User: The target is a 2Fe-2S ferredoxin from Reichenbachiellaceae: MPLVTVKNLHSKTIHCKSKTEKLLSILLEEVDWMHACGGKGRCTTCTAEIVSGEASLGEITEAEKRFINLGKLKSGARLACQAVVTGDVTVQVPESYKLPHQDYSK
The starting design is a 92-residue minibinder: GLEHVREEIKEFTRENKRNILRIILVGERPSGKKDTMKDFTEPMKIILAYLLENLILNGEEDIIEEVLSMIDKDFRKDIRKFIKEVKKYINQ

In silico complex, binder last:
């Protein structure tokens, strides 16, 4: 089963339950993650920066393409509510969306 | 950079706004540390300001009071100071 590692949360590793889960659902099992629109691809607050394993994520969705075209989702990042995890991936929380009560690392 | 989040908040339901305010101020998991405004990054302060602005302008301060009741009294004082600054901005 895939492993999701969050580098800037002390390299916390989360085990996926299947190869079809959205990144956001996996993260929310064990960490807090911003998702202001409720995971509907209508905002960028669930953005995850991809440190490694980008090929293990499903195709970029139409919602993500809109934000890429607007310059609001950078190359090397995905919306966690859109990205399907099919293999091992390492992500990190963008600086803009770090939550105050969660202890982040470098 | 975060102006698009301000516009996105306008489309949120009351339940979305309550949940995000709770995630920002309370979190979903025990942290073991005492919360303080000093732990907020500047981007997160901006997002919080946009959310509070929306709640205030839409007459949804009941949500603010609900979430404030869940945090410790010293942190609540910090947030009330921050809310005062947001209200001053709105009233310019």
């Amino acid at each position: 089963m895939p492993l999701v590692t969050v580098k800037n949360l002390h390299s916390k590793t989360i085990h996926c339950k299947s190869k079809t889960e959205k990144l956001l659902s996996i993260l929310l099992e064990e960490v807090d993650w911003m998702h202001a629109c409720g995971g509907k691809g209508r905002c960028t607050t669930c953005t995850a920066e991809i440190v490694s394993g980008e090929a293990s994520l499903g195709e970029i969705t139409e919602a993500e393409k809109r934000f890429i075209n607007l310059g609001k989702l950078k190359s090397g990042a995905r919306l966690a509510c859109q990205a399907v995890v099919t293999g091992d991936v390492t992500v990190q929380v963008p600086e803009s969306y770090k939550l105050p009560h969660q202890d982040y690392s470098k | 950079g975060l102006e698009h989040v301000r516009e996105e908040i306008k489309e949120f339901t009351r339940e979305n706004k309550r949940n995000i305010l709770r995630i920002i101020l309370v979190g979903e998991r025990p942290s073991g540390k005492k919360d303080t405004m000093k732990d907020f990054t500047e981007p997160m302060k901006i997002i919080l300001a946009y959310l509070l602005e929306n709640l205030i302008l839409n007459g949804e301060e009941d949500i603010i009071e609900e979430v404030l009741s869940m945090i410790d009294k010293d942190f609540r004082k910090d947030i009330r100071k921050f809310i005062k600054e947001v209200k001053k901005y709105i009233n310019q």
Where does it sit?

Advisor: Mostly on target loops, around L28 to C37, C43 and T44, and S96 to H101. All structures and binding outcomes here are computed predictions, not measurements. Each step mutates the incumbent, the best design so far.

User: Binder loop residue R29 hydrogen-bonds to the backbone of target L28, E29 and E30 and rests against E30 and V31. Does R29→V outperform the starting design?

Advisor: No, it is predicted to underperform badly, and the variant cannot be placed reliably. Arginine probably anchors the loop to carbonyls at the end of a target helix, which valine's side chain cannot do.

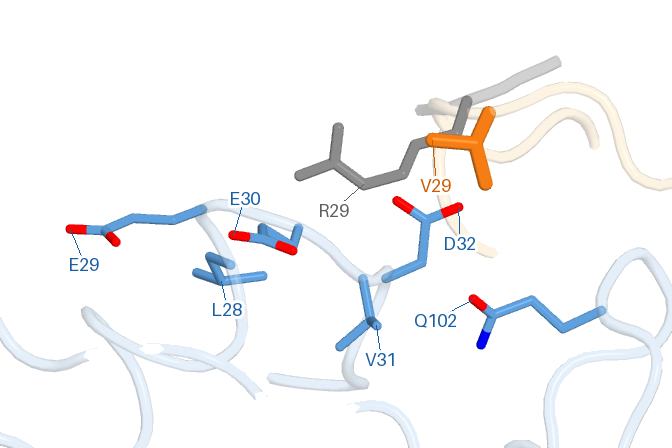
R29→V near target L28 to D32, with the old side chain gray, the new one orange and target residues blue. Each close-up shows one of several predicted models, with close polar atoms joined by dashes; only those that persist from model to model count as bonds in the text.

User: Neighbouring binder E28 touches target D32 and makes a backbone hydrogen bond to it. How does E28→K change affinity?

Advisor: Predicted affinity is about unchanged, so the incumbent stays. Lysine keeps the backbone bond, though some packing on target V31, D32 and H101 goes. Charge seems to matter little here.

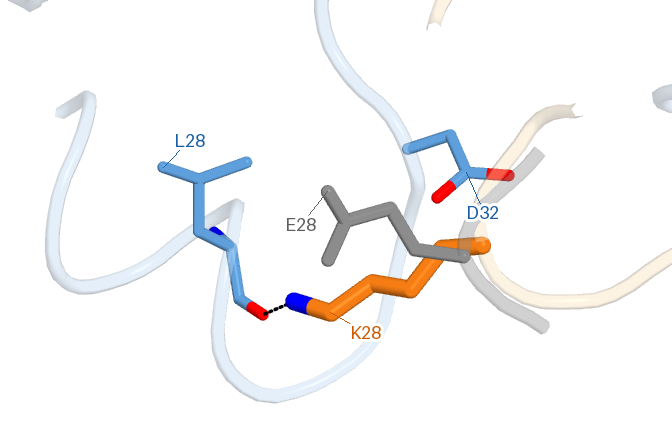
E28→K beside target L28 and D32.

User: Binder E8, in helix 1, touches target C43, while loop residue K33 bonds to target P100's backbone and touches H101. Are E8→V and K33→Q tolerated without loss of affinity?

Advisor: No, predicted affinity falls. V8 shifts to target C37 and R42, and Q33 holds no lasting contact. Either mutation could be responsible.

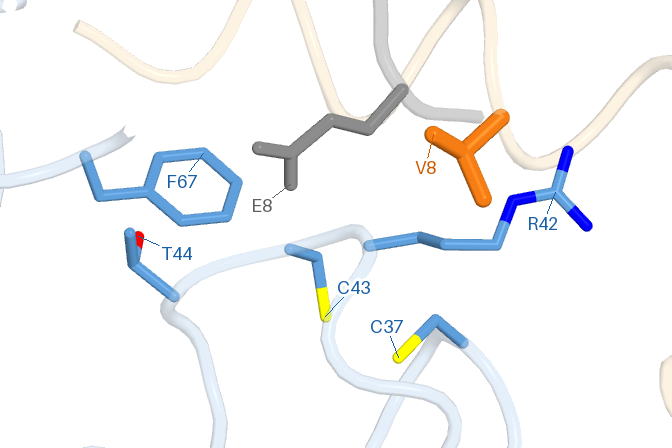
E8→V near target C37, R42, C43 and T44.

User: Binder loop residue D35 only grazes target H101. After D35→L, is binding more or less avid?

Advisor: Far more avid in the prediction, making this the incumbent. L35 lies against target P100 and H101, although binder I24, S31 and K33 lose contacts with H101. Leucine probably covers those rings better than a charged aspartate, which prefers water.

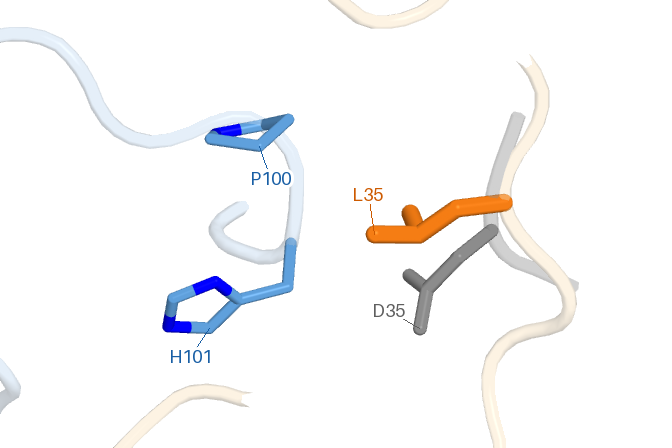
D35→L beside target P100 and H101.

User: Binder N16, in helix 2, bonds to target A36's backbone and touches A36 and C37. Binder E28 has its backbone bond to target D32, with their negative charges close. Does N16→V with E28→Q outperform the incumbent?

Advisor: No, it is predicted to underperform. V16 keeps the packing but loses the hydrogen bond. Q28 keeps its backbone bond, touches target D32 and bonds to H35. Lost polarity at binder position 16 is the likelier cause, though it is not isolated.

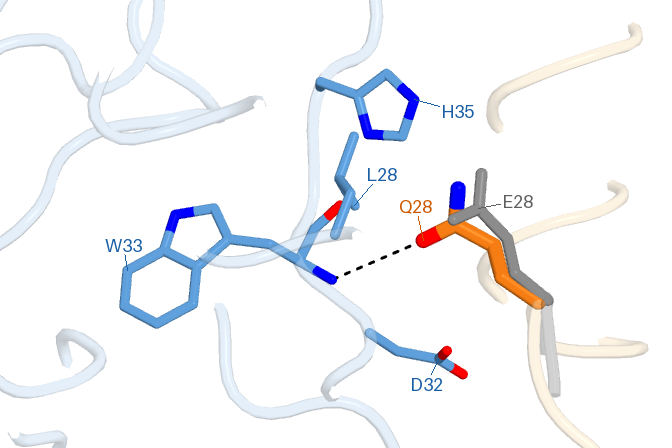
E28→Q near target D32, W33 and H35.

User: Binder loop residue F12 rests on target A36 and C43. What does F12→K do to affinity?

Advisor: Computed affinity drops sharply. K12 touches target A36 and C37, while binder E28 and R29 lose hydrogen bonds to target D32, L28 and E29. This cysteine-rich patch probably prefers a nonpolar ring to a positive charge near target R42.

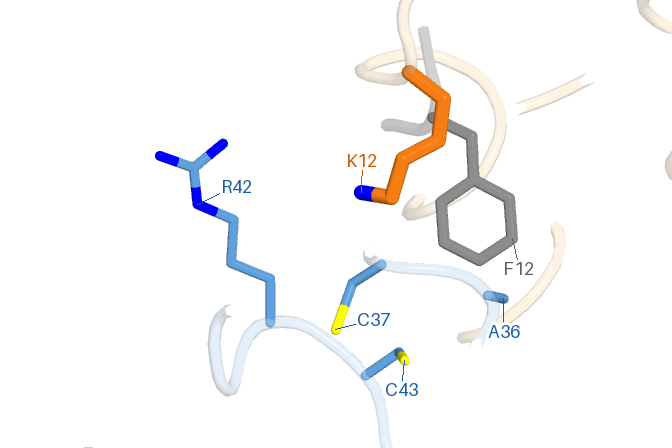
F12→K among target A36, C37, R42 and C43.

User: Binder N19, in helix 2, skims target H35, and binder M44, in helix 3, leans on target Y97. Are N19→T and M44→Q tolerated?

Advisor: No, a large loss of affinity is predicted, with no dependable arrangement of the complex. Polar glutamine may be a poor partner for the tyrosine ring, and branched threonine may strain the helix, but their effects cannot be separated.

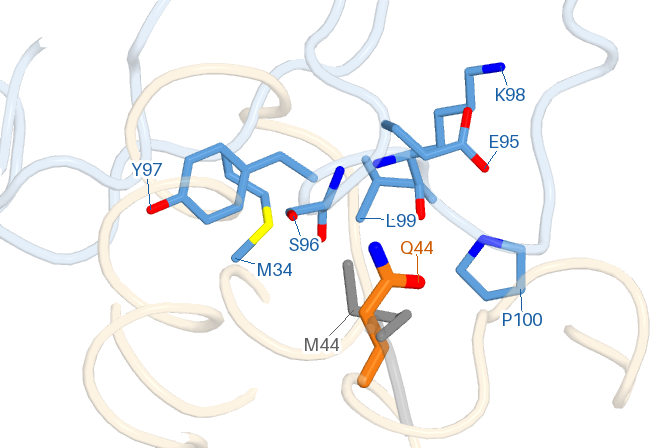
M44→Q, with the variant laid onto the earlier design's pose, near target M34, S96, Y97 and P100.

User: Binder N16 still bonds to target A36 and touches C37, and loop residue D39 hardly reaches target P100. After N16→E and D39→E, is binding more or less avid?

Advisor: More avid, by prediction, and both mutations enter the incumbent. E16 keeps the packing and forms a salt bridge with target R42, while E39 meets P100. Binder N19 gains a bond to target H35's backbone and binder I23 reaches target M34, though binder L35 leaves P100. The salt bridge plausibly helps, but the mutations come together.

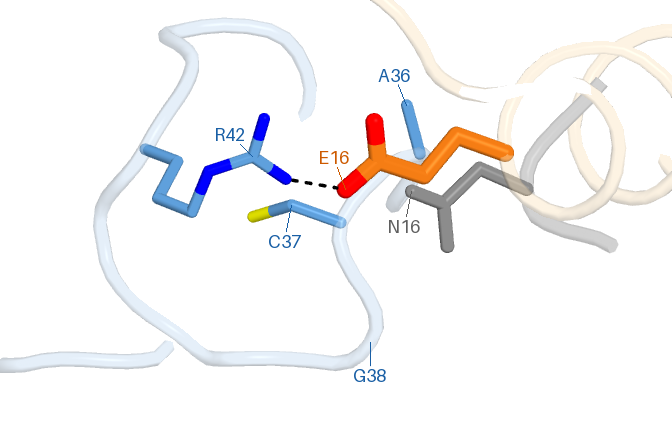
N16→E beside target A36, C37, G38 and R42.

User: Binder E28 touches target D32 and keeps its backbone bond. Does E28→S outperform the incumbent?

Advisor: No, they are predicted to perform alike. Serine retains the backbone bond and adds another hydrogen bond to D32, which may merely replace one with water.

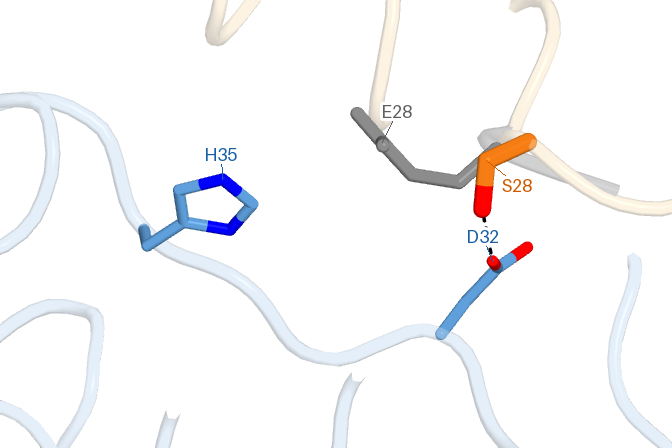
E28→S beside target D32 and H35.

User: Binder H4, in helix 1, lies against target K72. How does H4→F change affinity?

Advisor: It is expected to leave it about unchanged. Phenylalanine touches the same lysine, suggesting that either ring serves.

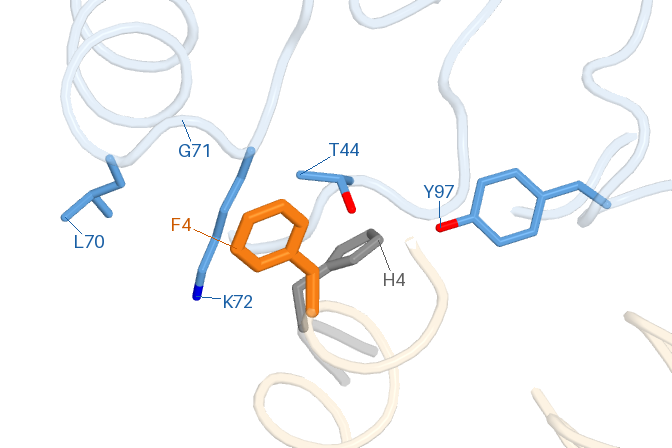
H4→F near target T44 and K72.

User: Binder E8 now touches target C43 and T44, bonding to T44's backbone and side chain. Binder loop residue G27 brushes target D32 and H101. Are E8→S and G27→H tolerated?

Advisor: No, modelled affinity falls steeply. S8 has no stable contact, while H27 touches and bonds to target H101. Binder E16 loses its packing on target A36, and binder E28 and R29 lose bonds to target D32 and E30. Serine is probably too short, and replacing glycine may distort the loop.

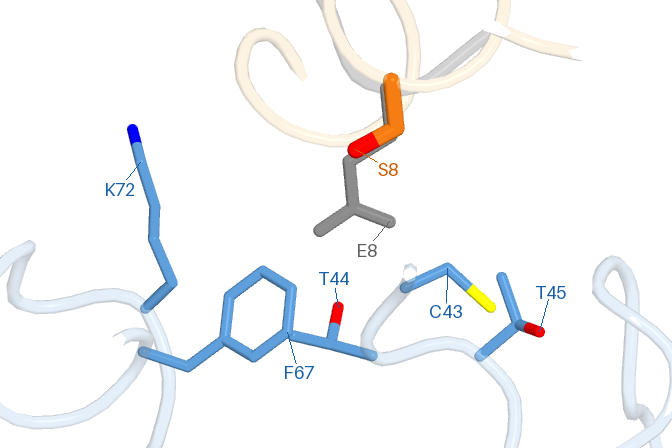
E8→S near target C43, T44 and T45.

User: Binder E28 still has its packing and backbone bond with target D32. After E28→H, is binding more or less avid?

Advisor: Apparently neither, as predicted binding looks unchanged. Histidine keeps only the backbone bond, which needs no particular side chain.

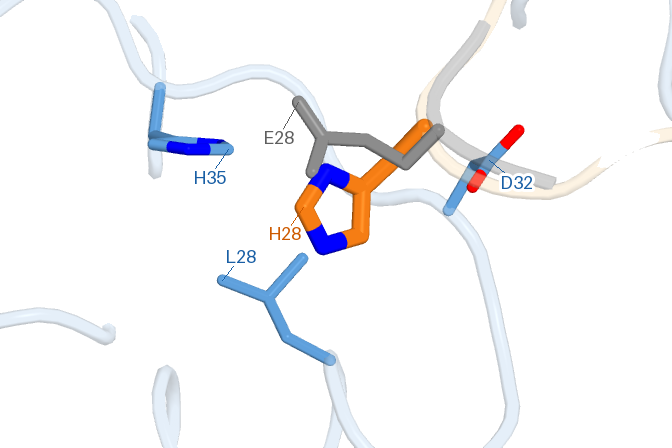
E28→H near target L28, D32 and H35.

User: Binder E16 touches target A36 and C37 and pairs with R42, while binder L35 touches target H101. Does E16→F with L35→M outperform the incumbent?

Advisor: No, it is predicted to bind far worse. F16 lies on target C37 and G38 without the salt bridge, and M35 covers P100 and H101. Binder N19 and I23 lose contacts at target M34 and H35, so the bulky ring may be unseating helix 2, though methionine could contribute.

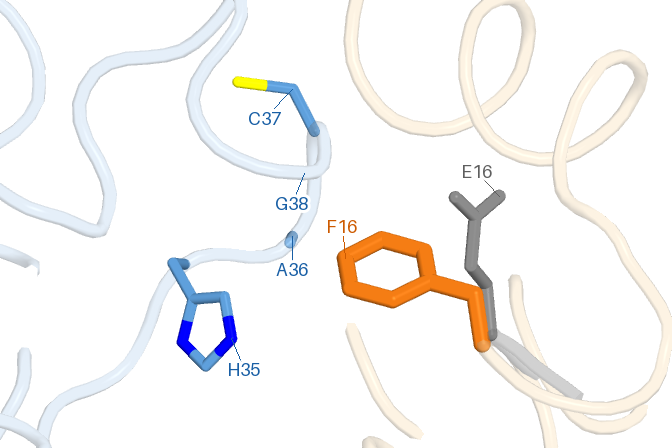
E16→F, with the old binder laid onto the new pose, near target H35 to G38.

User: Binder E8 holds target C43 and T44, and binder N19 bonds to target H35's backbone. How do E8→Q and N19→Y change affinity?

Advisor: Hardly at all in the prediction, so neither is kept. Q8 still touches target C43 and bonds to T44's backbone. Y19 bonds to target H35 and lies on H35 and A36. Elsewhere, packing is gained at target P100 and lost at M34 and H35. Both replacements seem to preserve enough hydrogen bonding.

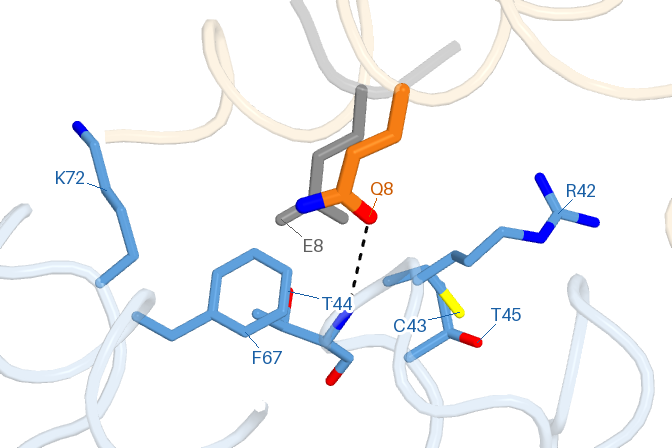
E8→Q near target R42, C43 and T44.

User: Binder G27 makes only glancing contact with target D32 and H101. Is G27→R tolerated?

Advisor: No, computed affinity is lower. R27 touches target H101, and binder I23 gains a backbone bond there, but binder E28 and R29 lose bonds to target D32 and E29. As with histidine, a side chain here seems to reach H101 at the expense of the loop's anchoring.

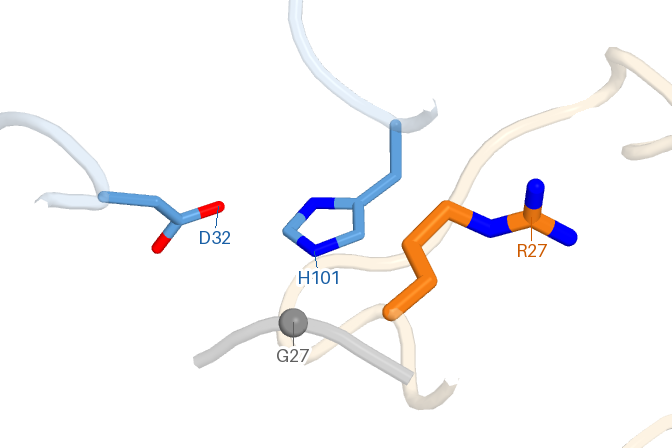
G27→R near target D32 and H101.

User: Binder E16 pairs with target R42 and touches A36 and C37. Binder I23, also in helix 2, sits against target M34, H35 and L99. After E16→D and I23→V, is binding more or less avid?

Advisor: Less avid, the prediction suggests. D16 keeps the salt bridge but loses target C37, and V23 retains only L99. Binder I24 and R29 also lose contacts, though L35 regains target P100. Both side chains are shorter, so reduced reach is a reasonable explanation.

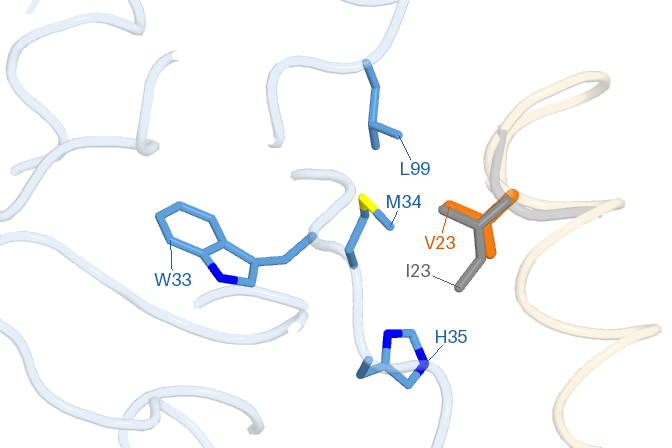
I23→V near target M34, H35 and L99.

User: With binder I23 on that same patch and binder L35 on target H101, does I23→T with L35→P outperform the incumbent?

Advisor: No, it is predicted to underperform. T23 keeps target M34 and L99 and adds a backbone bond to H101, but both it and binder N19 lose target H35. P35 touches target P100 and H101. Smaller, polar threonine may fill the patch poorly, or proline may constrain the loop.

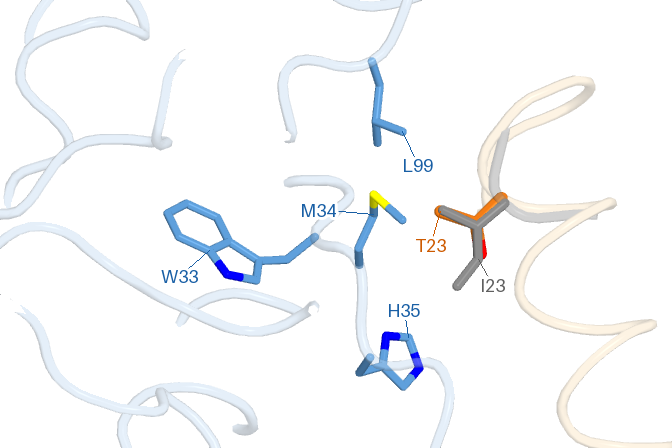
I23→T near target M34, H35 and L99.

User: Binder I20, in helix 2, contacts target M34 and A36, and binder E39 contacts target P100. How do I20→M and E39→D change affinity?

Advisor: They raise predicted affinity, giving a new incumbent. M20 touches the same residues, while the restored D39 scarcely meets P100. Binder E28, L35 and I47 gain packing on target H35, P100 and S96 respectively, and binder H4 and M44 lose target K72 and M34. Flexible methionine may fit more comfortably, but the contacts do not clearly explain the gain.

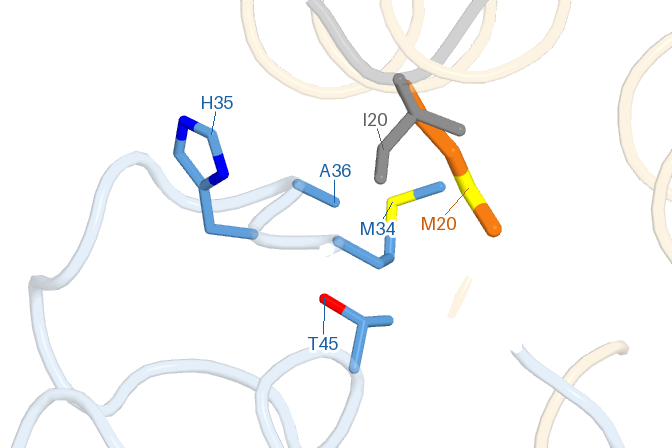
I20→M beside target M34, H35 and A36.

User: Binder E28 now touches target H35 as well as D32, with its backbone bond intact. Is E28→Q alone tolerated?

Advisor: Yes, with predicted affinity about unchanged, so the incumbent stays. Q28 keeps just the backbone bond, and binder L25 and V26 gain backbone bonds to target H101. This points toward N16→V as the cause of the earlier paired loss, although the background differs.

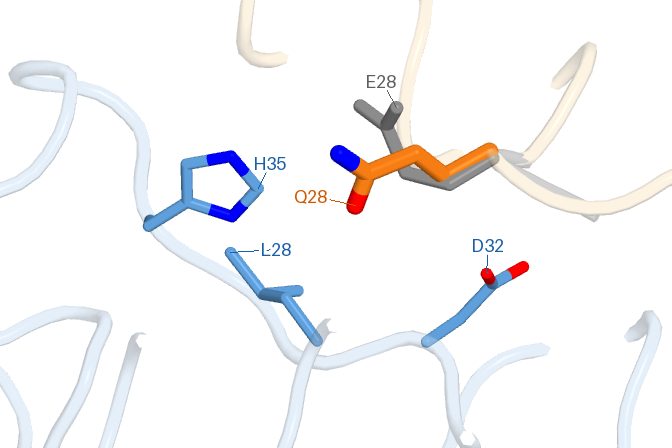
E28→Q near target L28, D32 and H35.

User: Which design is best overall?

Advisor: The one carrying N16→E, I20→M and D35→L: GLEHVREEIKEFTREEKRNMLRIILVGERPSGKKLTMKDFTEPMKIILAYLLENLILNGEEDIIEEVLSMIDKDFRKDIRKFIKEVKKYINQ
It is predicted to bind far better than the start, with a confidently modelled interface.

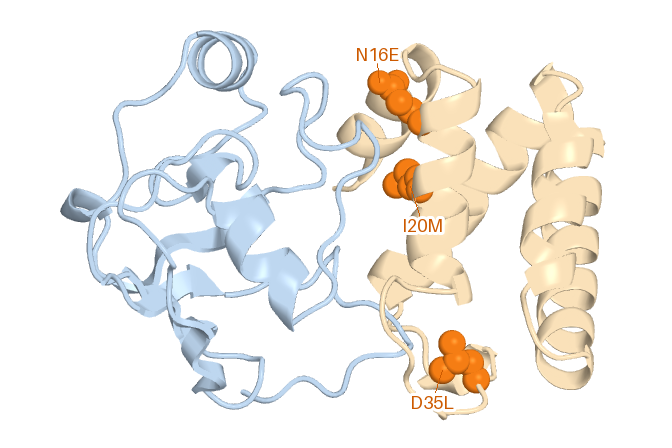
The final complex, with the target pale blue, the binder pale orange and side chains that differ from the start as orange spheres.

User: What does this target want from a binder?

Advisor: The predictions favor nonpolar packing held in place by polar anchors. The anchors are binder R29 on the backbone of target L28 to E30, a glutamate at binder position 16 facing target R42, and a long polar side chain at binder position 8 reaching target T44.

For packing, they favor binder L35 on target P100 and H101, the clearest single gain, and binder F12 on target A36 and C43. Binder M20 and I23 around target M34, and binder M44 on target Y97, also look favorable, though their evidence, like that for positions 8 and 16, comes from paired mutations.

Binder position 28 accepts varied side chains, and position 4 takes either ring tried. The predictions argue against replacing binder G27 with a bulky residue, removing the arginine at 29, putting a positive charge at 12, or shortening the side chains at 8, 16 and 23.